The target is an ArsR-family transcriptional regulator from Caenispirillum bisanense.

Target sequence: MSMTGDPQTQVMADRLAALGHPTRITIVEHLAHCPEGLAVTALQEALGIPLSTLSHHLVKLVHCGIVSQHRNGRTLLCRVEAGVLADVSSRLSPAARPPDGEA

Starting minibinder: SSAERARRALERAAHRLVEAADNGEDLSDAENDALEAAEDVVAHGVDEELREEVEVLFDNIIFMLESPRRRRRVEELRRRAFGEQ

Structure prediction before any mutation:
């Protein structure tokens, strides 16, 4: 496959584009601090933005796989996919690879 | 299948809402597309294996709709497809 047509490179480009917005970085930071996930309404309250605006950002993050959403009863939970974030980091900075999880 | 085509149309409608908002465009056309896609999902049914994915798409679309009338209509369609939430 050509370098520009490589599916793995296109996936990386989509993920970087999704992260290239201050609100989406803030969403990911909030979710990273809560591995069990946060309800969309809790995120909305924390960010203080309209629900429609939050949802637009979440759809972009879900589309590229950085965030996943799951129904828990009446609640729509959002989680960051930690493995996806680690993949982005190590692909771009292999020499500065983060240390092993503090187990 | 017709159900899979309806699901894909709903997914495309969610992305069109995102694109219109990103571009600062009026949402009316994208909202109508979302309503039509939601109607098609109800008409064709939802495969059990895709049920949660489609529920999430409905939720995100409902959150993104600015028109109270269209939001109420899509909420009603969601209740028909998935029951009370």
């Amino acid at each position: 496959m050509s370098m520009t047509g490589d599916p793995q490179t296109q996936v990386m480009a989509d993920r970087l584009a999704a992260l290239g917005h201050p609100t989406r970085i803030t969403i990911v930071e909030h979710l990273a601090h809560c591995p069990e996930g946060l309800a969309v309404t809790a995120l909305q309250e924390a960010l203080g933005i309209p629900l429609s605006t939050l949802s637009h950002h979440l759809v972009k993050l879900v589309h590229c796989g950085i965030v996943s959403q799951h129904r828990n009863g009446r609640t729509l939970l959002c989680r960051v996919e930690a493995g996806v974030l680690a993949d982005v980091s190590s692909r771009l900075s292999p020499a500065a690879r983060p240390p092993d999880g503090e187990a | 299948s017709s159900a899979e085509r309806a699901r894909r149309a709903l997914e495309r409608a969610a992305h069109r809402l995102v694109e219109a908002a990103d571009n600062g465009e009026d949402l009316s056309d994208a909202e109508n597309d979302a309503l039509e896609a939601a109607e098609d999902v109800v008409a064709h049914g939802v495969d059990e294996e895709l049920r949660e994915e489609v529920e999430v798409l409905f939720d995100n679309i409902i959150f993104m709709l600015e028109s109270p009338r269209r939001r109420r209509r899509v909420e009603e369609l969601r209740r028909r497809a998935f029951g009370e939430q």

All structures here were predicted, and every outcome was computed from their interfaces rather than measured.

## Variant 1: E52N/V56L/N60H

E52N/V56L/N60H, in the binder's third helix, was predicted to impair binding severely. In the parent, E52 hydrogen-bonded to target H70 and the R71 backbone, V56 rested against target Q69 and L76, and N60 hydrogen-bonded to target S55 and Q69. The variant could not be docked reliably, and no single substitution can be blamed.

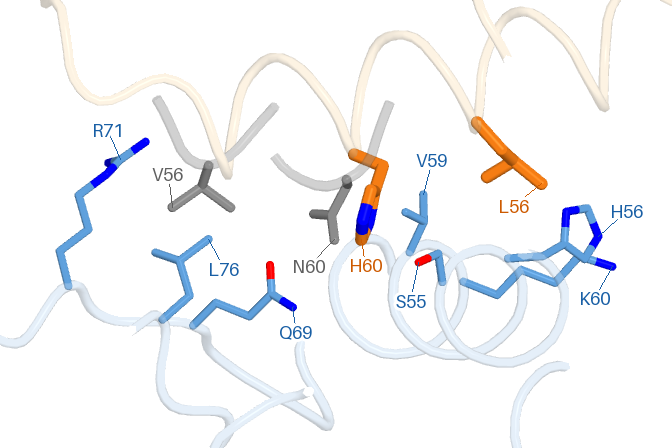
Binder N60H and V56L near target S55, Q69 and L76, with old side chains gray, new ones orange and target residues blue. These views use one predicted model apiece and draw its polar contacts as dashes; the text counts only contacts that most of the models share.

## Variant 2: F63I

With F63I, computed binding went down. The third-helix phenylalanine had lain against target L51 and S55, and its replacement left the binder's placement uncertain. Isoleucine is shorter and branches near the backbone, so it may fit this patch poorly.

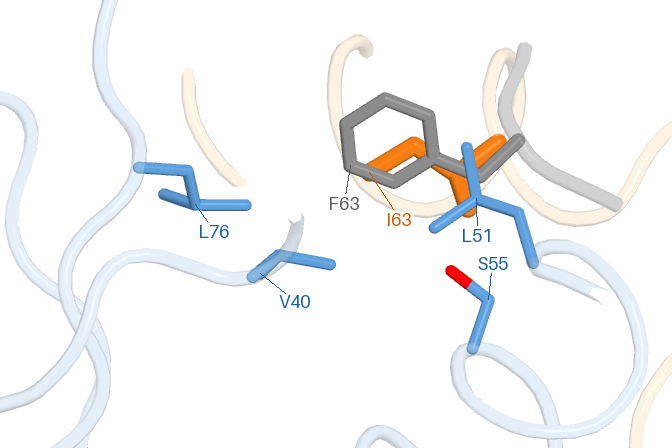
Binder F63I with target V40, L51, S55 and L76.

## Variant 3: D22W/V56T/N60Q

D22W/V56T/N60Q was far less likely to bind, by the model. It removed the first-helix aspartate that formed a salt bridge with target K60, made binder position 56 polar and lengthened the hydrogen-bonding side chain at 60. Any of these could have mattered, and no dependable complex emerged to distinguish them.

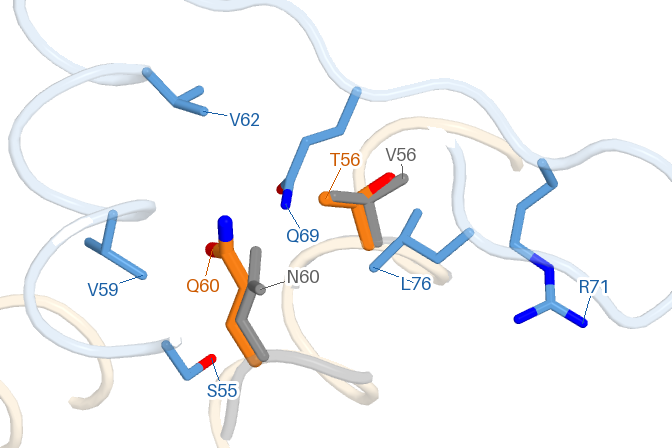
Binder N60Q and V56T, overlaid on the parent's pose, near target S55, Q69 and L76.

## Variant 4: E55Q/D59E/F63L

The third-helix combination E55Q/D59E/F63L was inferior by the score. Binder E55 had only grazed target R71, whereas D59 formed a salt bridge with it. A longer acid might have misaligned that pair, or leucine might have covered target L51 poorly, but the predicted arrangement was too uncertain to tell.

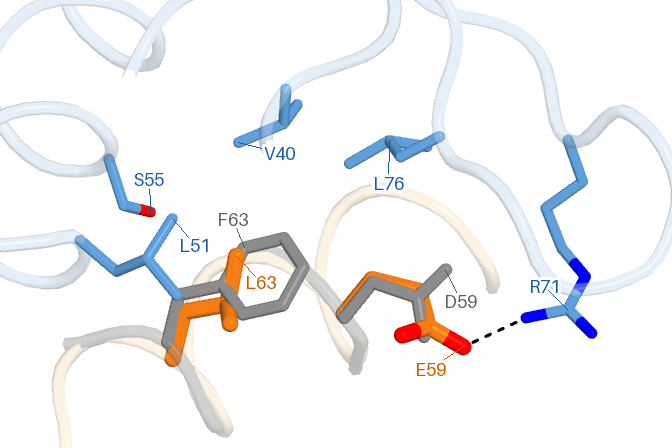
Binder F63L and D59E near target L51, S55 and R71.

## Variant 5: F63M

F63M was predicted to bind more tightly. Methionine kept the contacts with target L51 and S55 and also reached V40. Its flexible, unbranched chain probably adapted to this largely nonpolar patch better than a rigid ring. This variant became the parent.

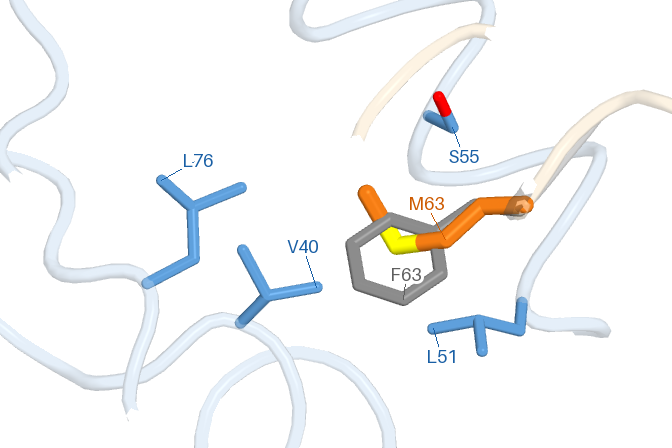
Binder F63M with target V40, L51, S55 and L76.

## Variant 6: V18A

Computed binding rose sharply with V18A, in the first helix. Valine had touched target H56, V59 and K60, and alanine retained H56 and V59. Binder H15 lost its hydrogen bond to target H63, but binder D22 gained a salt bridge with target R24 and packed against K60. The smaller side chain may have let the helix settle into a better position. V18A was carried forward.

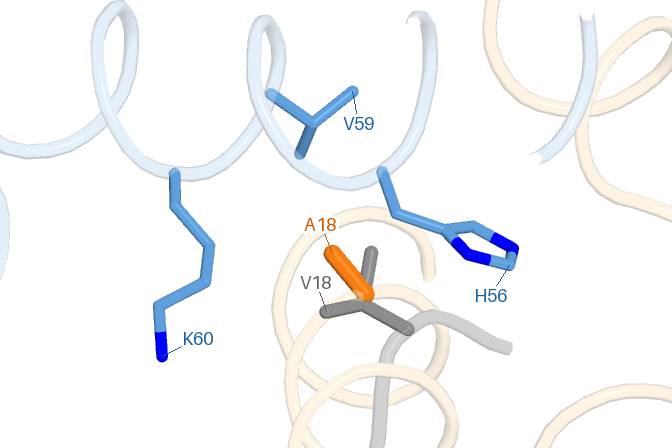
Binder V18A facing target H56, V59 and K60.

## Variant 7: V56E

V56E was predicted to bind much more weakly. Glutamate lay against target R71, abandoning valine's contacts with Q69 and L76 on the target's strands. Binder E52 also lost its hydrogen bond to the R71 backbone, and binder M63 left target S55. A charged side chain apparently could not replace compact nonpolar packing, even beside an arginine.

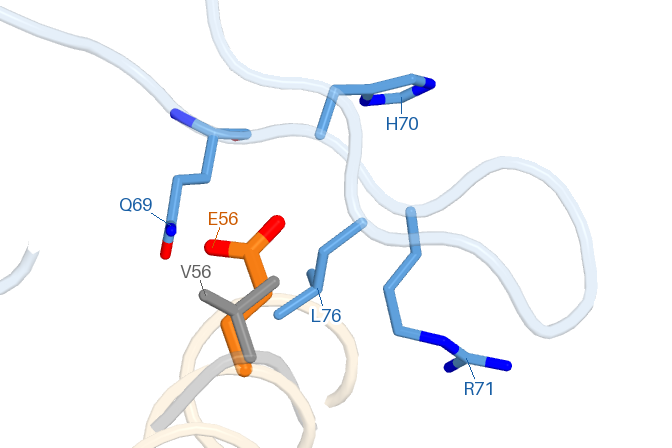
Binder V56E with target Q69, H70, R71 and L76.

## Variant 8: A14L/D22E/E55Q

A14L/D22E/E55Q made binding far less likely, by the model. Binder D22's salt bridges with target R24 and K60 vanished, and E22 merely brushed target T41. Binder residue 55 moved from target R71 to the edge of H63, L14 found no lasting contact, and binder M64 lost target V59. This suggests the whole binder shifted, although the substitution responsible was not isolated.

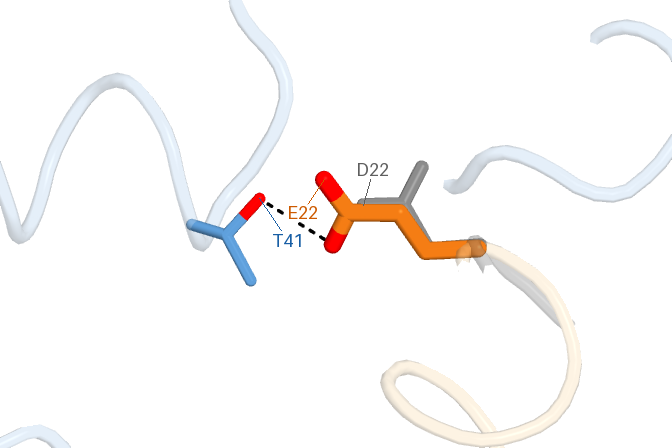
Binder D22E near target T41, with the parent overlaid on the new pose.

## Variant 9: M63I

M63I was predicted to impair binding. Isoleucine still touched target L51 and S55, but binder N60 lost a backbone hydrogen bond with S55. As with F63I, branching close to the backbone may have hindered the third helix's fit.

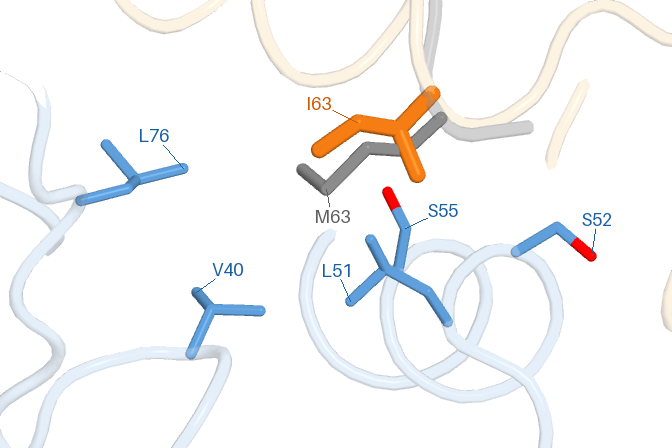
Binder M63I with target V40, L51, S52, S55 and L76.

## Variant 10: A18Y/E19Q/Q85W

Computed binding fell steeply with A18Y/E19Q/Q85W, and the binder had no trustworthy placement. In the parent, E19 and the terminal Q85 made only glancing contacts, while A18 sat against target H56 and V59. Crowding by tyrosine would fit the earlier preference for alanine over valine, but it was not tested alone.

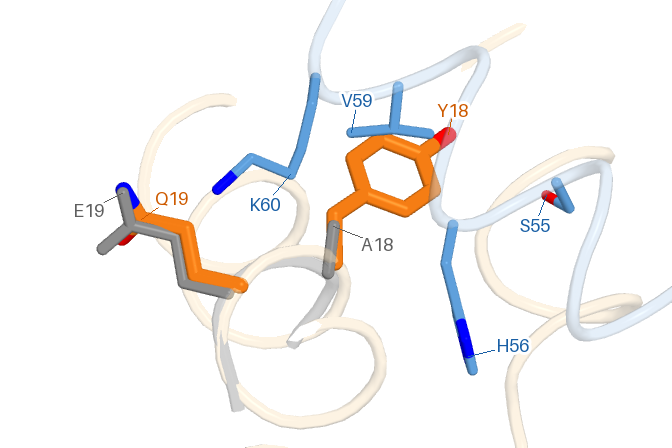
Binder A18Y and E19Q, overlaid on the parent's pose, near target H56, V59 and K60.

## Variant 11: A21E

A21E, in the first helix, was greatly inferior by the score. Both alanine and glutamate packed against target H56, so the contacts do not explain the drop. Possibly this spot leaves a large, charged side chain too little room or water.

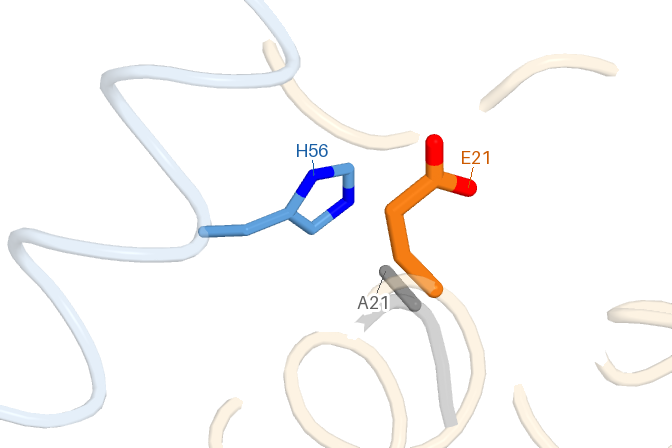
Binder A21E beside target H56.

## Variant 12: H15Y/E55Q/E66Q

H15Y/E55Q/E66Q was predicted to improve binding. Tyrosine extended the first helix's packing from target H63 to K60 as well, and Q55 lay against target R71 as glutamate had. In a binder loop, Q66 hydrogen-bonded to target S52, where E66 had made no persistent contact. The broader ring and the new hydrogen bond are both plausible contributors, but neither was isolated. All three substitutions entered the parent.

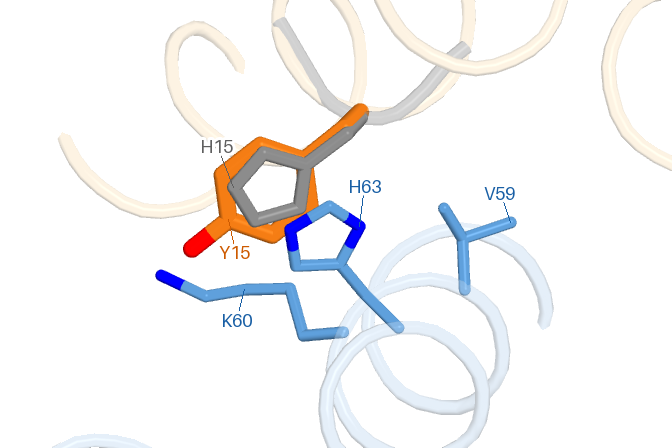
Binder H15Y with target V59, K60 and H63.

## Variant 13: E19D

E19D left computed binding essentially unchanged. The first-helix aspartate formed a salt bridge with target K60, which glutamate had only skimmed. Since binder D22 already paired with that lysine, another acid may have added little. The parent was retained.

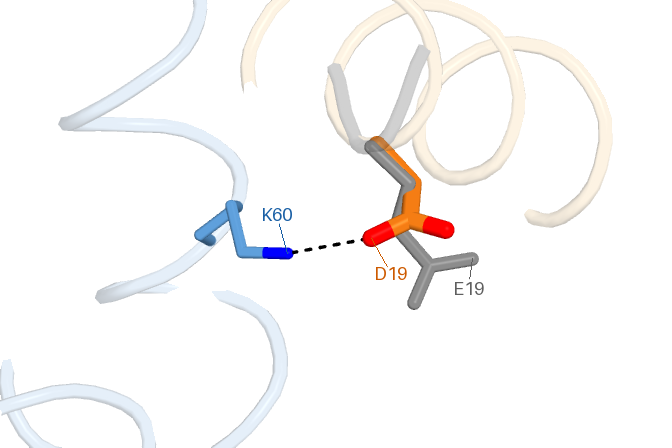
Binder E19D beside target K60.

## Variant 14: E11S

E11S was about as likely to bind as the parent, by the model, and was not kept. The first-helix glutamate had scarcely reached target H63, and serine made no stable contact, suggesting a position peripheral to the interface.

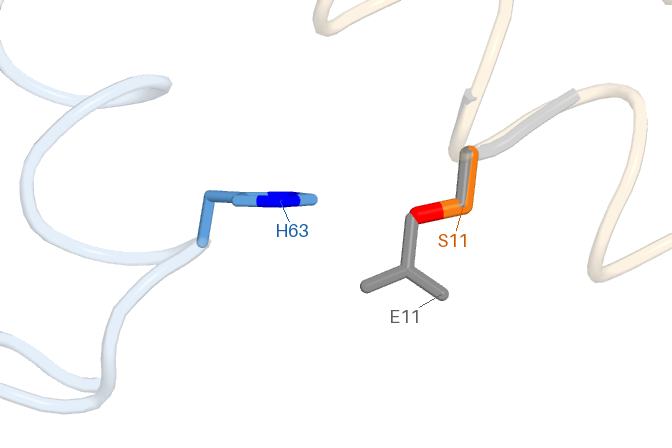
Binder E11S near target H63.

## Variant 15: E19D/A30Y/D40R

E19D/A30Y/D40R made no appreciable difference to predicted binding, so the parent stood. Binder D19 again paired with target K60. Positions 30 and 40, in the second helix, had no sustained target contact before or after, which probably explains why added bulk and a reversed charge were tolerated.

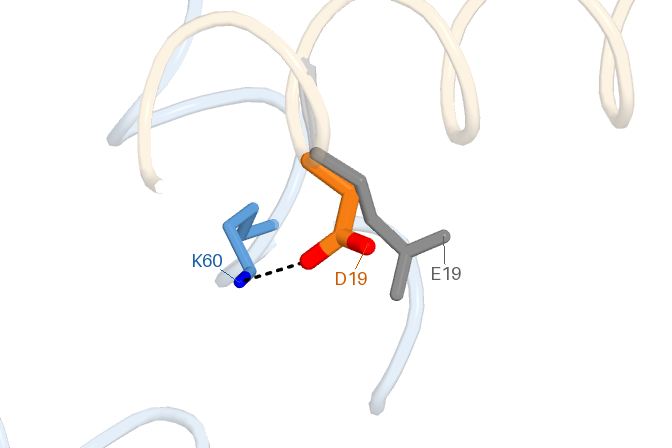
Binder E19D, from the triple variant, beside target K60.

## Variant 16: E4D

E4D was level with the parent by the score and was not adopted. Neither acid engaged the target from this position at the start of the first helix.

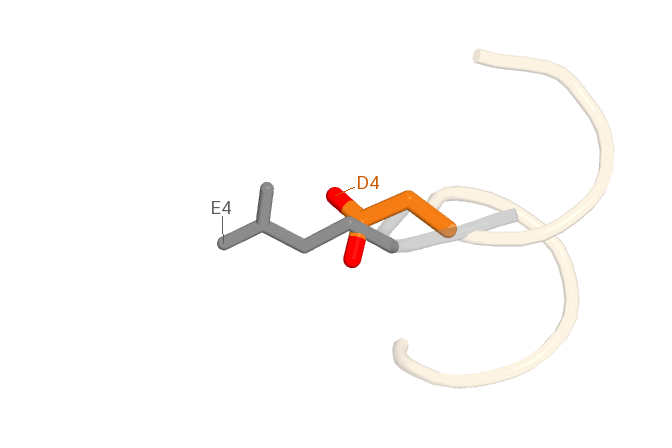
Binder E4D, with no target residue close enough to draw.

## What the predictions favor

The best design was variant 12, carrying H15Y/V18A/E55Q/F63M/E66Q relative to the start. It had a confidently modelled interface and was predicted to bind much more tightly than the starting design.

Final sequence: SSAERARRALERAAYRLAEAADNGEDLSDAENDALEAAEDVVAHGVDEELREEVQVLFDNIIMMLQSPRRRRRVEELRRRAFGEQ

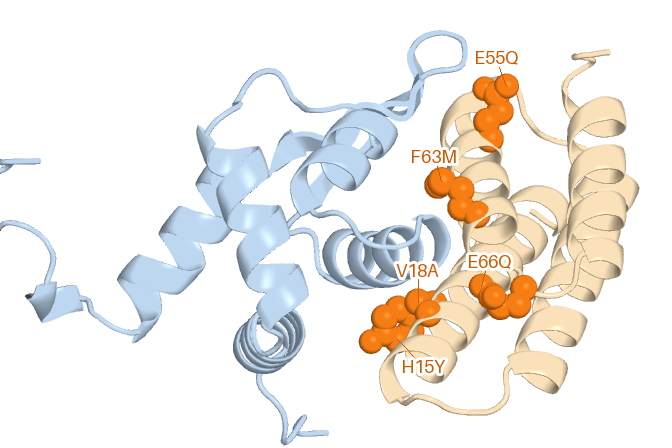
The final complex, with the target pale blue, the binder pale orange and side chains that differ from the start as orange spheres.

The binder's first and third helices carried most of the interface. On the first, the predictions favor small side chains at 18 and 21, facing the target's helical surface around H56 and V59. Beside them, D22 paired with target R24 and K60, and Y15 covered target K60 and H63.

On the third helix, they favor compact, nonpolar V56 against target Q69 and L76, and flexible M63 against target L51 and S55. Binder M64 packed across target S55, H56 and V59. Polar partners surrounded this packing: binder E52 with target H70 and the R71 backbone, D59 with R71, N60 with S55 and Q69, and loop residue Q66 with S52. Support for Y15, D22 and these polar residues is less direct, since they were changed only in combinations, and M64 was never varied.

The predictions argue against extra bulk at binder position 18, glutamate at 21 or 56, and isoleucine at 63. They offer little reward for another salt bridge to target K60 or for substitutions away from the interface.